# Designing a minibinder against ClpS

The target was the ATP-dependent Clp protease adaptor ClpS from Planctomycetia.

Target sequence: MESETITLTEEVQQVKTKEKNQEKTKERKKRLPRFRIILWNDDDHSFQYVVNMMHRVFGYDKARGMIIACGVHTCGKTQVALLPLELAELKREQIRNFGPDPLIPGSVSSMYATLEEVEENGES

Starting binder sequence: SEALKRNIRIARLYIHILFRKIESIIEQIRKTPEGRKAKKKKLRFKANNLQGGMDYYLEFSSQDPDVDKDEVARIKERYERIYDEALAVIRSN

Computed backbone of the complex, before any changes:
């Protein structure tokens, strides 16, 4: 395991942790189960496709999209959001309907996305 | 800003990871005839990703007056050499 890969993974996790802390400013939020949306790497969707999709589906800016694209390529998968079930399902379907990458001649489908329920007493 | 410096750092780390992965695939292609078509496809995809990461690295670095300009130049030179080598390998028999 290369030291630079470990460091990149840690940097991406710090961004995710910072974003989670910002959402915790409202202590009284509902305790419904939350789901991670996991985006899975493939060789049929370019770096630019991922950045554009993150902007179109989630409204993420260029820098956030870059961090996600780096993370998915380096780690094989990455979390792109944490949401209640119904919204997570909606966003997952938006990813799965985003389509092939017009820049990649062999791209015939959308990227793959899954949901993962949060296990650790609901908050984080 | 600190967010800008973090974005530069993430892009730089990604680029260095890709440098090593691309060099490794090139070596595998040169040593072994088996699976060359599949390895060339993977090489092309990683070279495209390297170009994308490099574009962001240069863009974010241009926004930071404190960036080490000599480091940026060295990374750009290495990028150009590795990217050109990758294309040459992809185009070879």
């Amino acid at each position: 395991m290369e030291s630079e890969t470990i460091t990149l993974t840690e940097e991406v996790q710090q961004v995710k942790t910072k974003e989670k802390n910002q959402e915790k400013t409202k202590e009284r939020k509902k305790r419904l189960p939350r789901f991670r949306i996991i985006l899975w790497n493939d060789d049929d969707h370019s770096f630019q496709y991922v950045v554009n999709m993150m902007h179109r589906v989630f409204g993420y800016d260029k820098a956030r999209g870059m961090i996600i694209a780096c993370g998915v390529h380096t780690c094989g998968k990455t979390q792109v959001a944490l949401l209640p079930l119904e919204l997570a399902e909606l966003k997952r379907e938006q990813i799965r309907n985003f389509g092939p990458d017009p820049l990649i001649p062999g791209s015939v489908s959308s990227m793959y996305a899954t949901l993962e329920e949060v296990e650790e007493n609901g908050e984080s | 800003s600190e967010a800008l410096k973090r974005n530069i750092r993430i892009a730089r780390l990604y680029i260095h990871i890709l440098f090593r992965k691309i060099e490794s695939i090139i070596e595998q292609i040169r040593k072994t005839p088996e699976g060359r078509k599949a390895k060339k496809k993977k090489l092309r995809f990683k070279a495209n990703n390297l170009q994308g990461g490099m574009d962001y690295y240069l863009e974010f670095s241009s926004q930071d007056p404190d960036v080490d300009k000599d480091e940026v130049a060295r990374i750009k030179e290495r990028y150009e050499r590795i990217y050109d080598e990758a294309l040459a390998v992809i185009r070879s028999n």

All structures and binding outcomes described here were computed, and none came from an assay.

## The aromatic patch and its surroundings

The first step combined Y14->L, F45->N and Y56->T. Binder Y14 had rested against target L8, F47, C70 and H73, binder F45 against the target's D42–H45 loop, and binder Y56 against target F47, V51, K62 and M66. Carrying these mutations, the binder was predicted to interact far more weakly than the starting design. It shifted position, and neither L14 nor T56 reached target F47. Losing the rings probably cost buried surface, though no one mutation could be blamed.

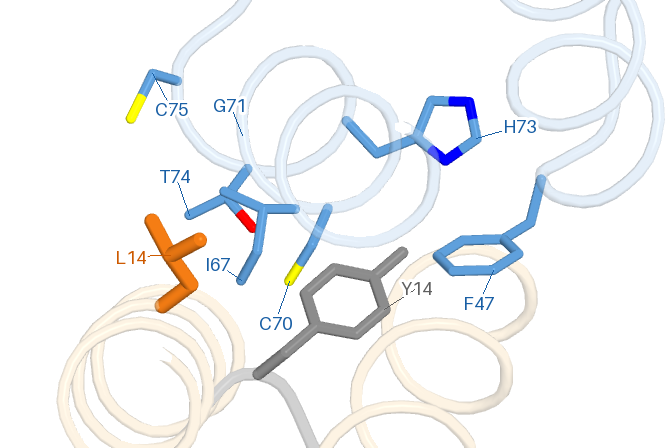
Y14->L near target F47, C70 and H73, with the old side chain gray, the new one orange and target residues blue. Here and below, any dashes link polar atoms that lie close in one sampled model; the text counts only contacts that most of the models share.

Next came I10->Y, at a binder residue nestled among target L8, E11, M66, I67 and C70. Once tyrosine was in the sequence, predicted affinity fell sharply. No reliable bound arrangement emerged, suggesting that this largely hydrophobic site could not fit the larger ring.

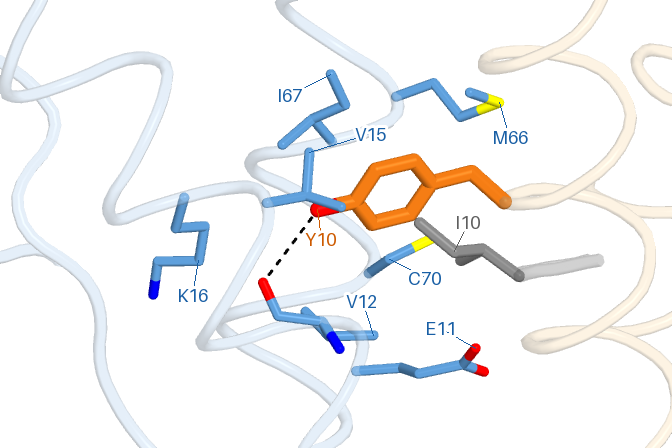
I10->Y beside target E11, M66, I67 and C70.

E77->K reversed a charge on the binder's third helix, where the glutamate had no lasting target contact. Predicted engagement improved, and this became the working design. K77 also stayed clear of the target, but binder Y14 gained contact with target T74, and binder K41 formed a salt bridge with target D44. The benefit was presumably indirect, perhaps electrostatic.

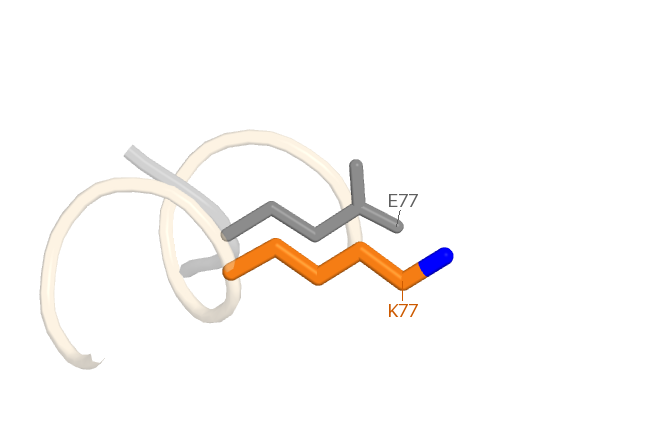
E77->K, with no target residue close enough to draw.

G52->S added a side chain where the binder had only grazed target F47 and Q48. With it, the modelled interaction was far weaker than the working design's. S52 met target F47 and hydrogen-bonded to Q48, while binder Y14 lost target H73. These contacts did not readily explain so large a drop.

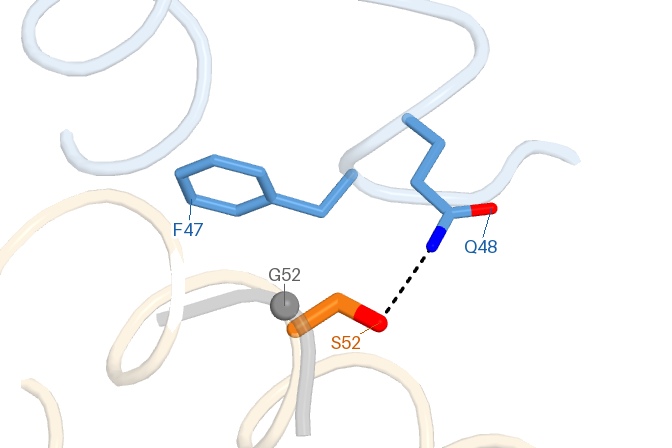
G52->S beside target F47 and Q48.

## The acidic loop and the target's first helix

F45->L replaced the binder ring lying against target D43 and H45. Expected affinity was much lower. L45 made no stable contact, the binder moved, and its Y14 lost target F47 and H73. Leucine is hydrophobic too, so the loop probably favored the reach and flat face of phenylalanine.

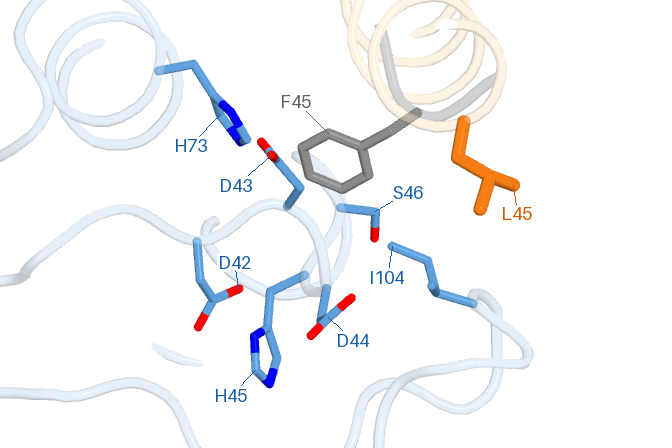
F45->L at the target's D42–S46 loop.

I17->V shortened a binder side chain that touched target E4, T5, L8 and T74. The effect on predicted engagement was strongly negative. The complex could no longer be modelled with confidence. Valine lacks just one carbon of isoleucine, so this site seemed to depend on a close fit.

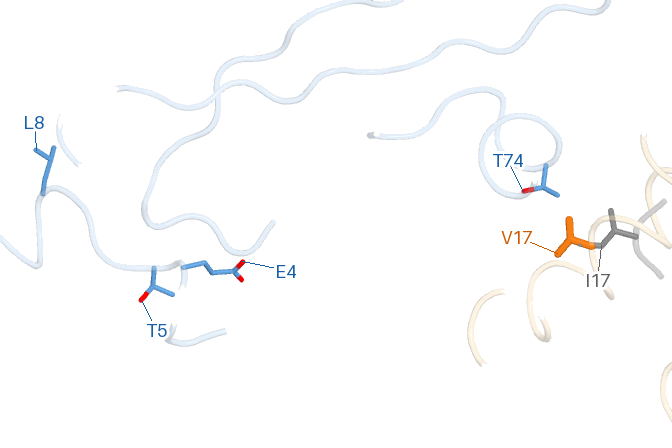
I17->V near target E4, T5, L8 and T74.

The next step made N7->P, N48->T and N49->L. Binder N7 had touched target M66, binder N48 had brushed target Q48 and I104, and binder N49 had hydrogen-bonded to target H73 and the F47 backbone. This variant was predicted to bind far more weakly. The binder shifted, bringing P7 against target A63 and I67, and L49 against target D43, S46 and H73. Leucine's side chain cannot hydrogen-bond and proline strains helices, so either could have contributed.

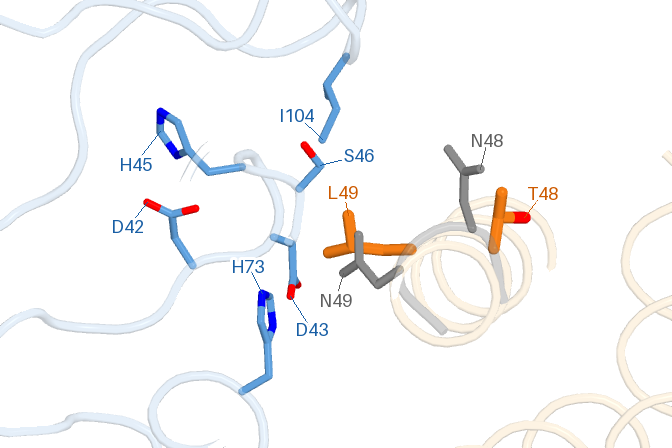
N49->L and N48->T near target D43, S46 and H73, with the old binder laid onto the new pose.

H16->A, R20->P and K21->I followed. Binder R20 had formed a salt bridge with target E4, while binder H16 and K21 lightly touched target E4 and T74, respectively. Once these mutations were in, computed affinity dropped steeply. None of the new residues held a target contact. The lost charge pair and a proline within the helix were both plausible causes.

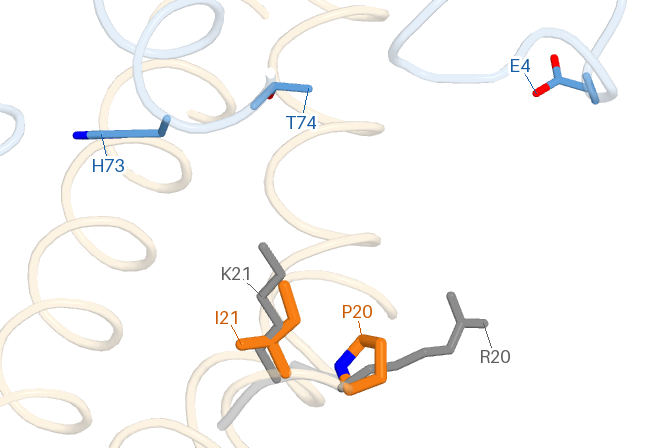
R20->P and K21->I near target E4, H73 and T74.

## The center and rim of the interface

K21->E, I25->L and G52->S came together. Binder K21 had skimmed target T74, binder I25 had no regular contact, and binder G52 had grazed target F47 and Q48. Predicted engagement improved, and all three entered the working design. S52 rested on target F47, this time without bonding to Q48. Binder L13 and H16 gained contact with target E4, while the K41 bridge to target D44 disappeared. Serine had done badly alone, so its effect apparently depended on E21, L25 or both, although neither touched the target.

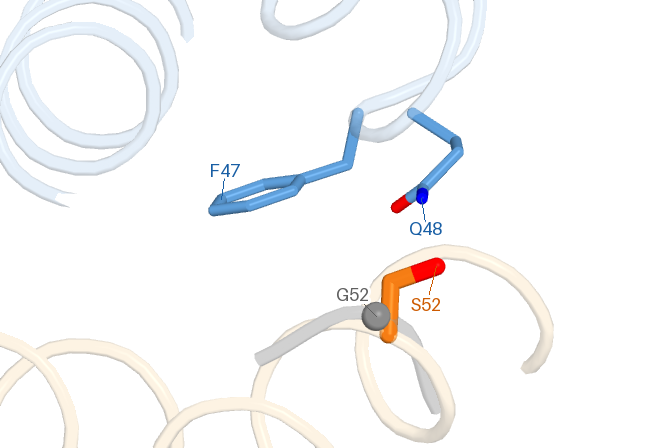
G52->S, from the combined step, beside target F47 and Q48.

E59->Q removed the binder charge that paired with target K62. The resulting interaction was predicted to be weaker than the working design's. Q59 only just reached the lysine, and a new bridge from binder K42 to target D43 did not compensate. Since glutamine is similar in size, the charge itself probably mattered.

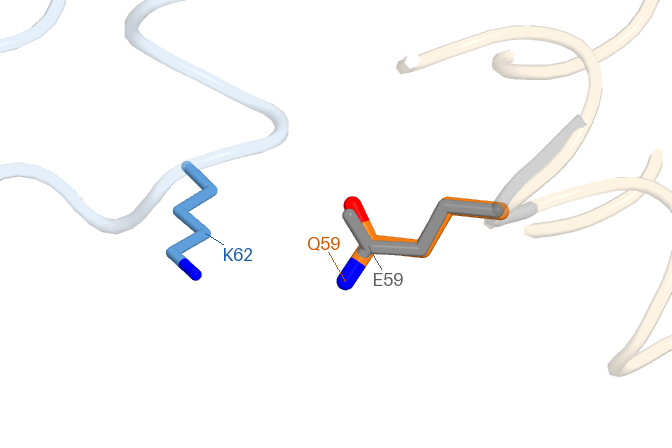
E59->Q opposite target K62.

Then came R9->P, L13->K and F45->M. Binder R9 had a salt bridge to target E11, binder L13 lay against target E4, T7 and L8, and binder F45 now covered target D43, H45, S46 and I104. Expected affinity was far lower, and no dependable complex was found. A helical proline, a charge beside target L8 and a missing ring were all possible reasons.

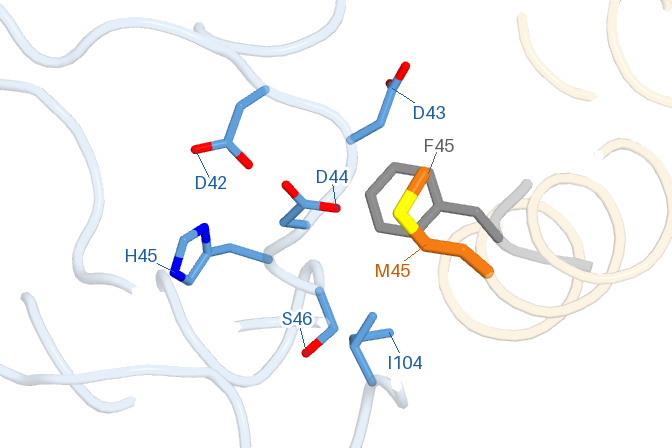
F45->M near target D43, H45, S46 and I104.

K31->S, F45->L and Q63->E changed the same loop-facing binder ring and two residues without persistent target contacts. Predicted engagement was greatly reduced, and the binder's placement became uncertain. F45->L had been damaging alone in an earlier design, which made it the likeliest cause.

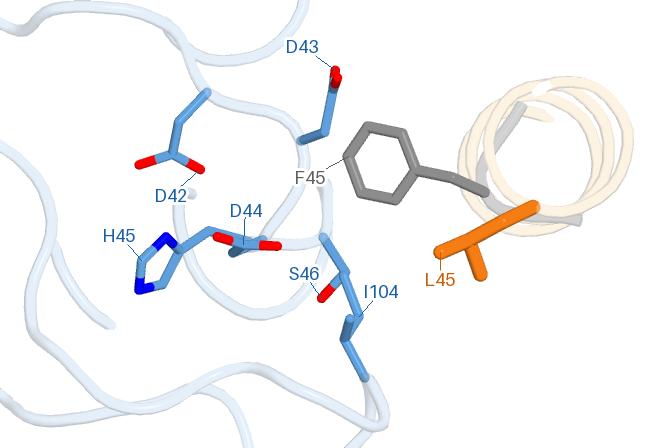
F45->L, from the combined step, near target D43, H45 and I104.

L13->R, F45->A and E59->M altered the binder's contacts with the target's first helix, acidic loop and K62, respectively. Carrying them, the binder formed a weaker modelled interaction. No replacement kept a stable contact, and binder R6, R9 and I10 lost their links to target V15, E11 and L8. The contacts did not explain why this setback was milder than that of F45->L alone.

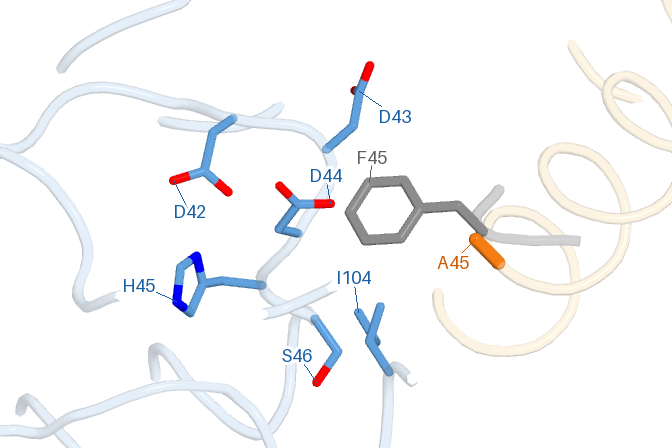
F45->A at the target's D42–S46 loop.

## Positions on and off the binding face

K40->L, G53->A and M54->V lay on the binder's second helix, at positions with no sustained target contact. Predicted affinity was essentially unchanged, and the working design was retained. The new residues also stayed off the target, which probably explained the tolerance.

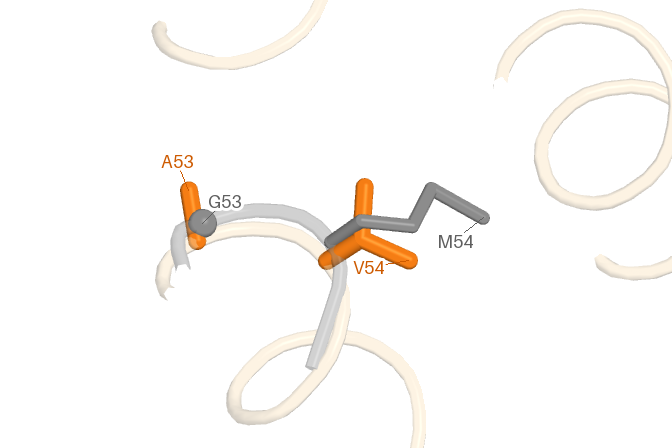
G53->A and M54->V, with no target residue close enough to draw.

The following step made Y14->F, E21->K and I82->L. Binder Y14 had touched target L8, F47 and C70 and hydrogen-bonded to H73, whereas binder E21 and I82 were out of contact. Predicted engagement was comparable, and the mutations were not kept. F14 still met target F47, C70 and H73, and K21 brushed target T74. The ring thus seemed more important than its hydroxyl, though the other mutations might have masked a cost.

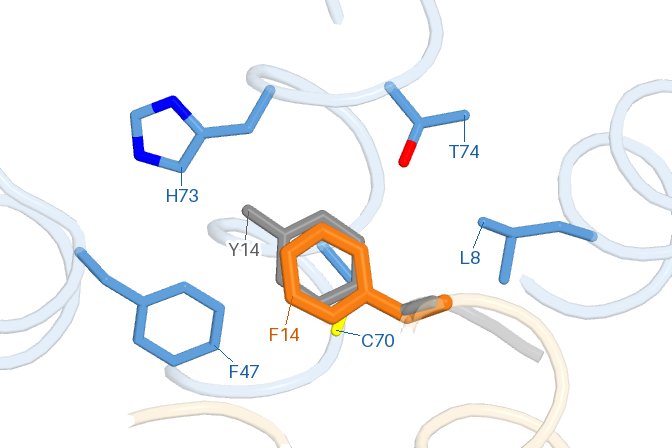
Y14->F among target L8, F47, C70 and H73.

L13->A, R20->W and N49->H came next. Binder L13 had lain along the target's first helix, binder R20 had bridged to target E2 and E4, and binder N49 had hydrogen-bonded to the target F47 backbone. The modelled interaction was much weaker. A13 and W20 lost contact, and H49 touched target S46, F47 and H73 without the backbone bond. Any of these losses could have been responsible.

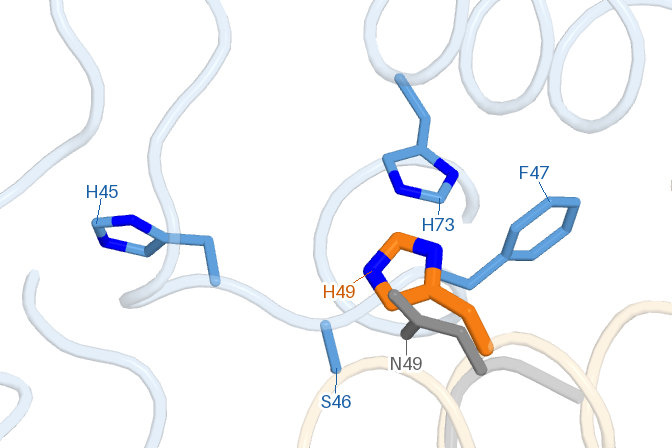
N49->H near target S46, F47 and H73.

Y56->H placed a smaller, more polar ring where the binder met target F47, V51, K62 and M66. With histidine in the sequence, expected affinity was lower. H56 kept the other partners but lost target V51, suggesting that this hydrophobic patch favored tyrosine's longer reach.

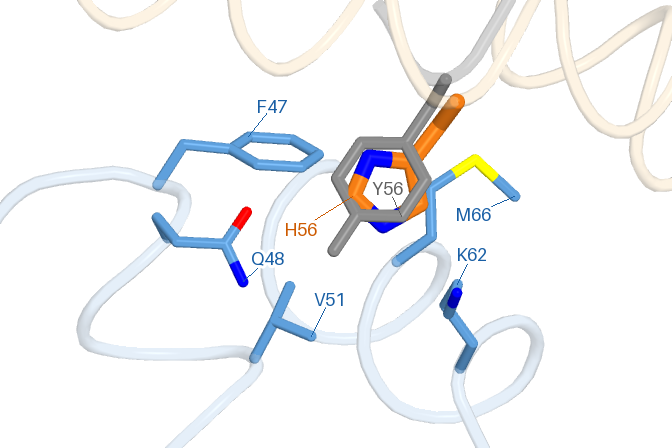
Y56->H near target F47, V51, K62 and M66.

A11->G, F45->Y and F60->L were made together. Binder A11 had grazed target M66, binder F45 had covered the target's acidic loop, and binder F60 had sat against target A63 and M66. Predicted engagement fell heavily, leaving no trustworthy bound model. Glycine may have loosened the helix, the added hydroxyl may have crowded the loop, or leucine may have covered too little surface.

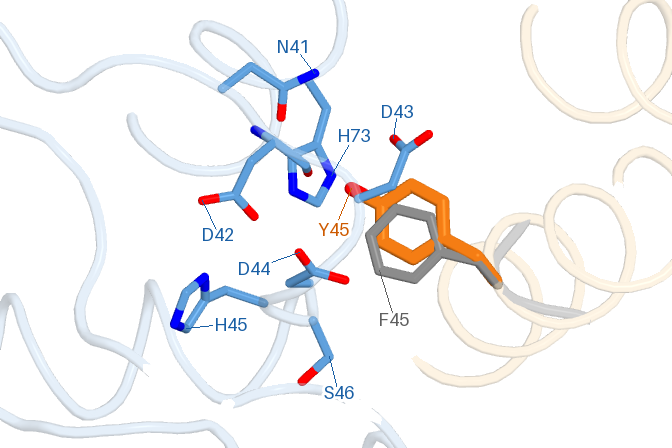
F45->Y near target D43, H45 and S46, with the variant laid onto the earlier design's pose.

E21->K, F45->H and S52->G restored two original binder residues and changed the loop-facing ring. Binder E21 had been out of contact, F45 had lain on the target loop, and S52 on target F47. This binder was predicted to interact far more weakly. Its new histidine hydrogen-bonded to target D44 and the D43 backbone, but the pose shifted, G52 lost target F47, and binder R6, R9 and I10 lost contacts along the target's first helix. The new polar bonds apparently could not offset the combined changes.

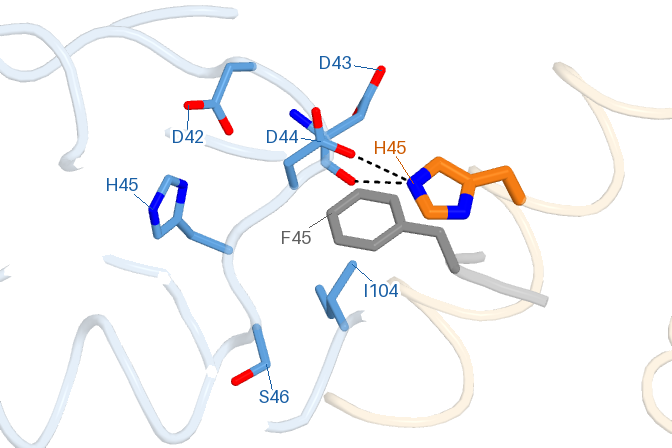
F45->H beside target D43, D44 and H45.

## What the target favors

The best design carried K21->E, I25->L, G52->S and E77->K. It was predicted to bind far better than the starting design, with a confidently modelled interface.

Final binder sequence: SEALKRNIRIARLYIHILFREIESLIEQIRKTPEGRKAKKKKLRFKANNLQSGMDYYLEFSSQDPDVDKDEVARIKKRYERIYDEALAVIRSN

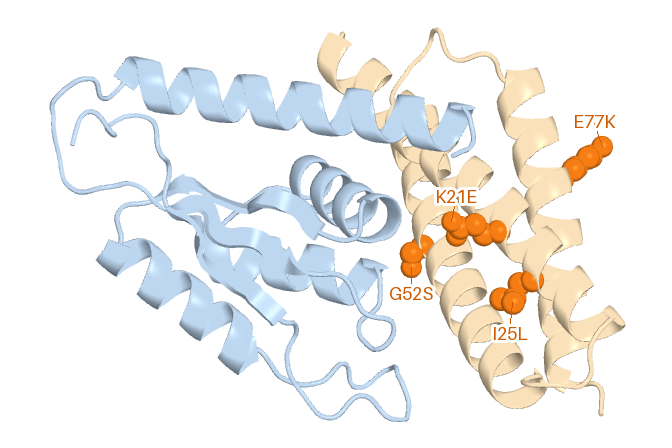
The final complex, with the target pale blue, the binder pale orange and side chains that differ from the start as orange spheres.

The predictions favored closely fitted isoleucines at binder positions 10 and 17, against target L8 and its neighbors. They favored tyrosine or possibly phenylalanine at binder position 14 and tyrosine at 56, both meeting target F47, and phenylalanine at 45 against the acidic loop. At the rim, they favored binder E59 opposite target K62.

Binder L13, F60, the hydrogen-bonding N49, and R9 and R20 opposite target glutamates also looked worth keeping, though they were only changed in combinations. Binder S52 was favored only in the step that also brought E21 and L25, and K77 helped without touching the target.

The predictions argued against resizing the isoleucines, shrinking the aromatic rings, replacing F45 or neutralizing E59. Every variant with a new helical proline also fared poorly, although none tested the proline alone.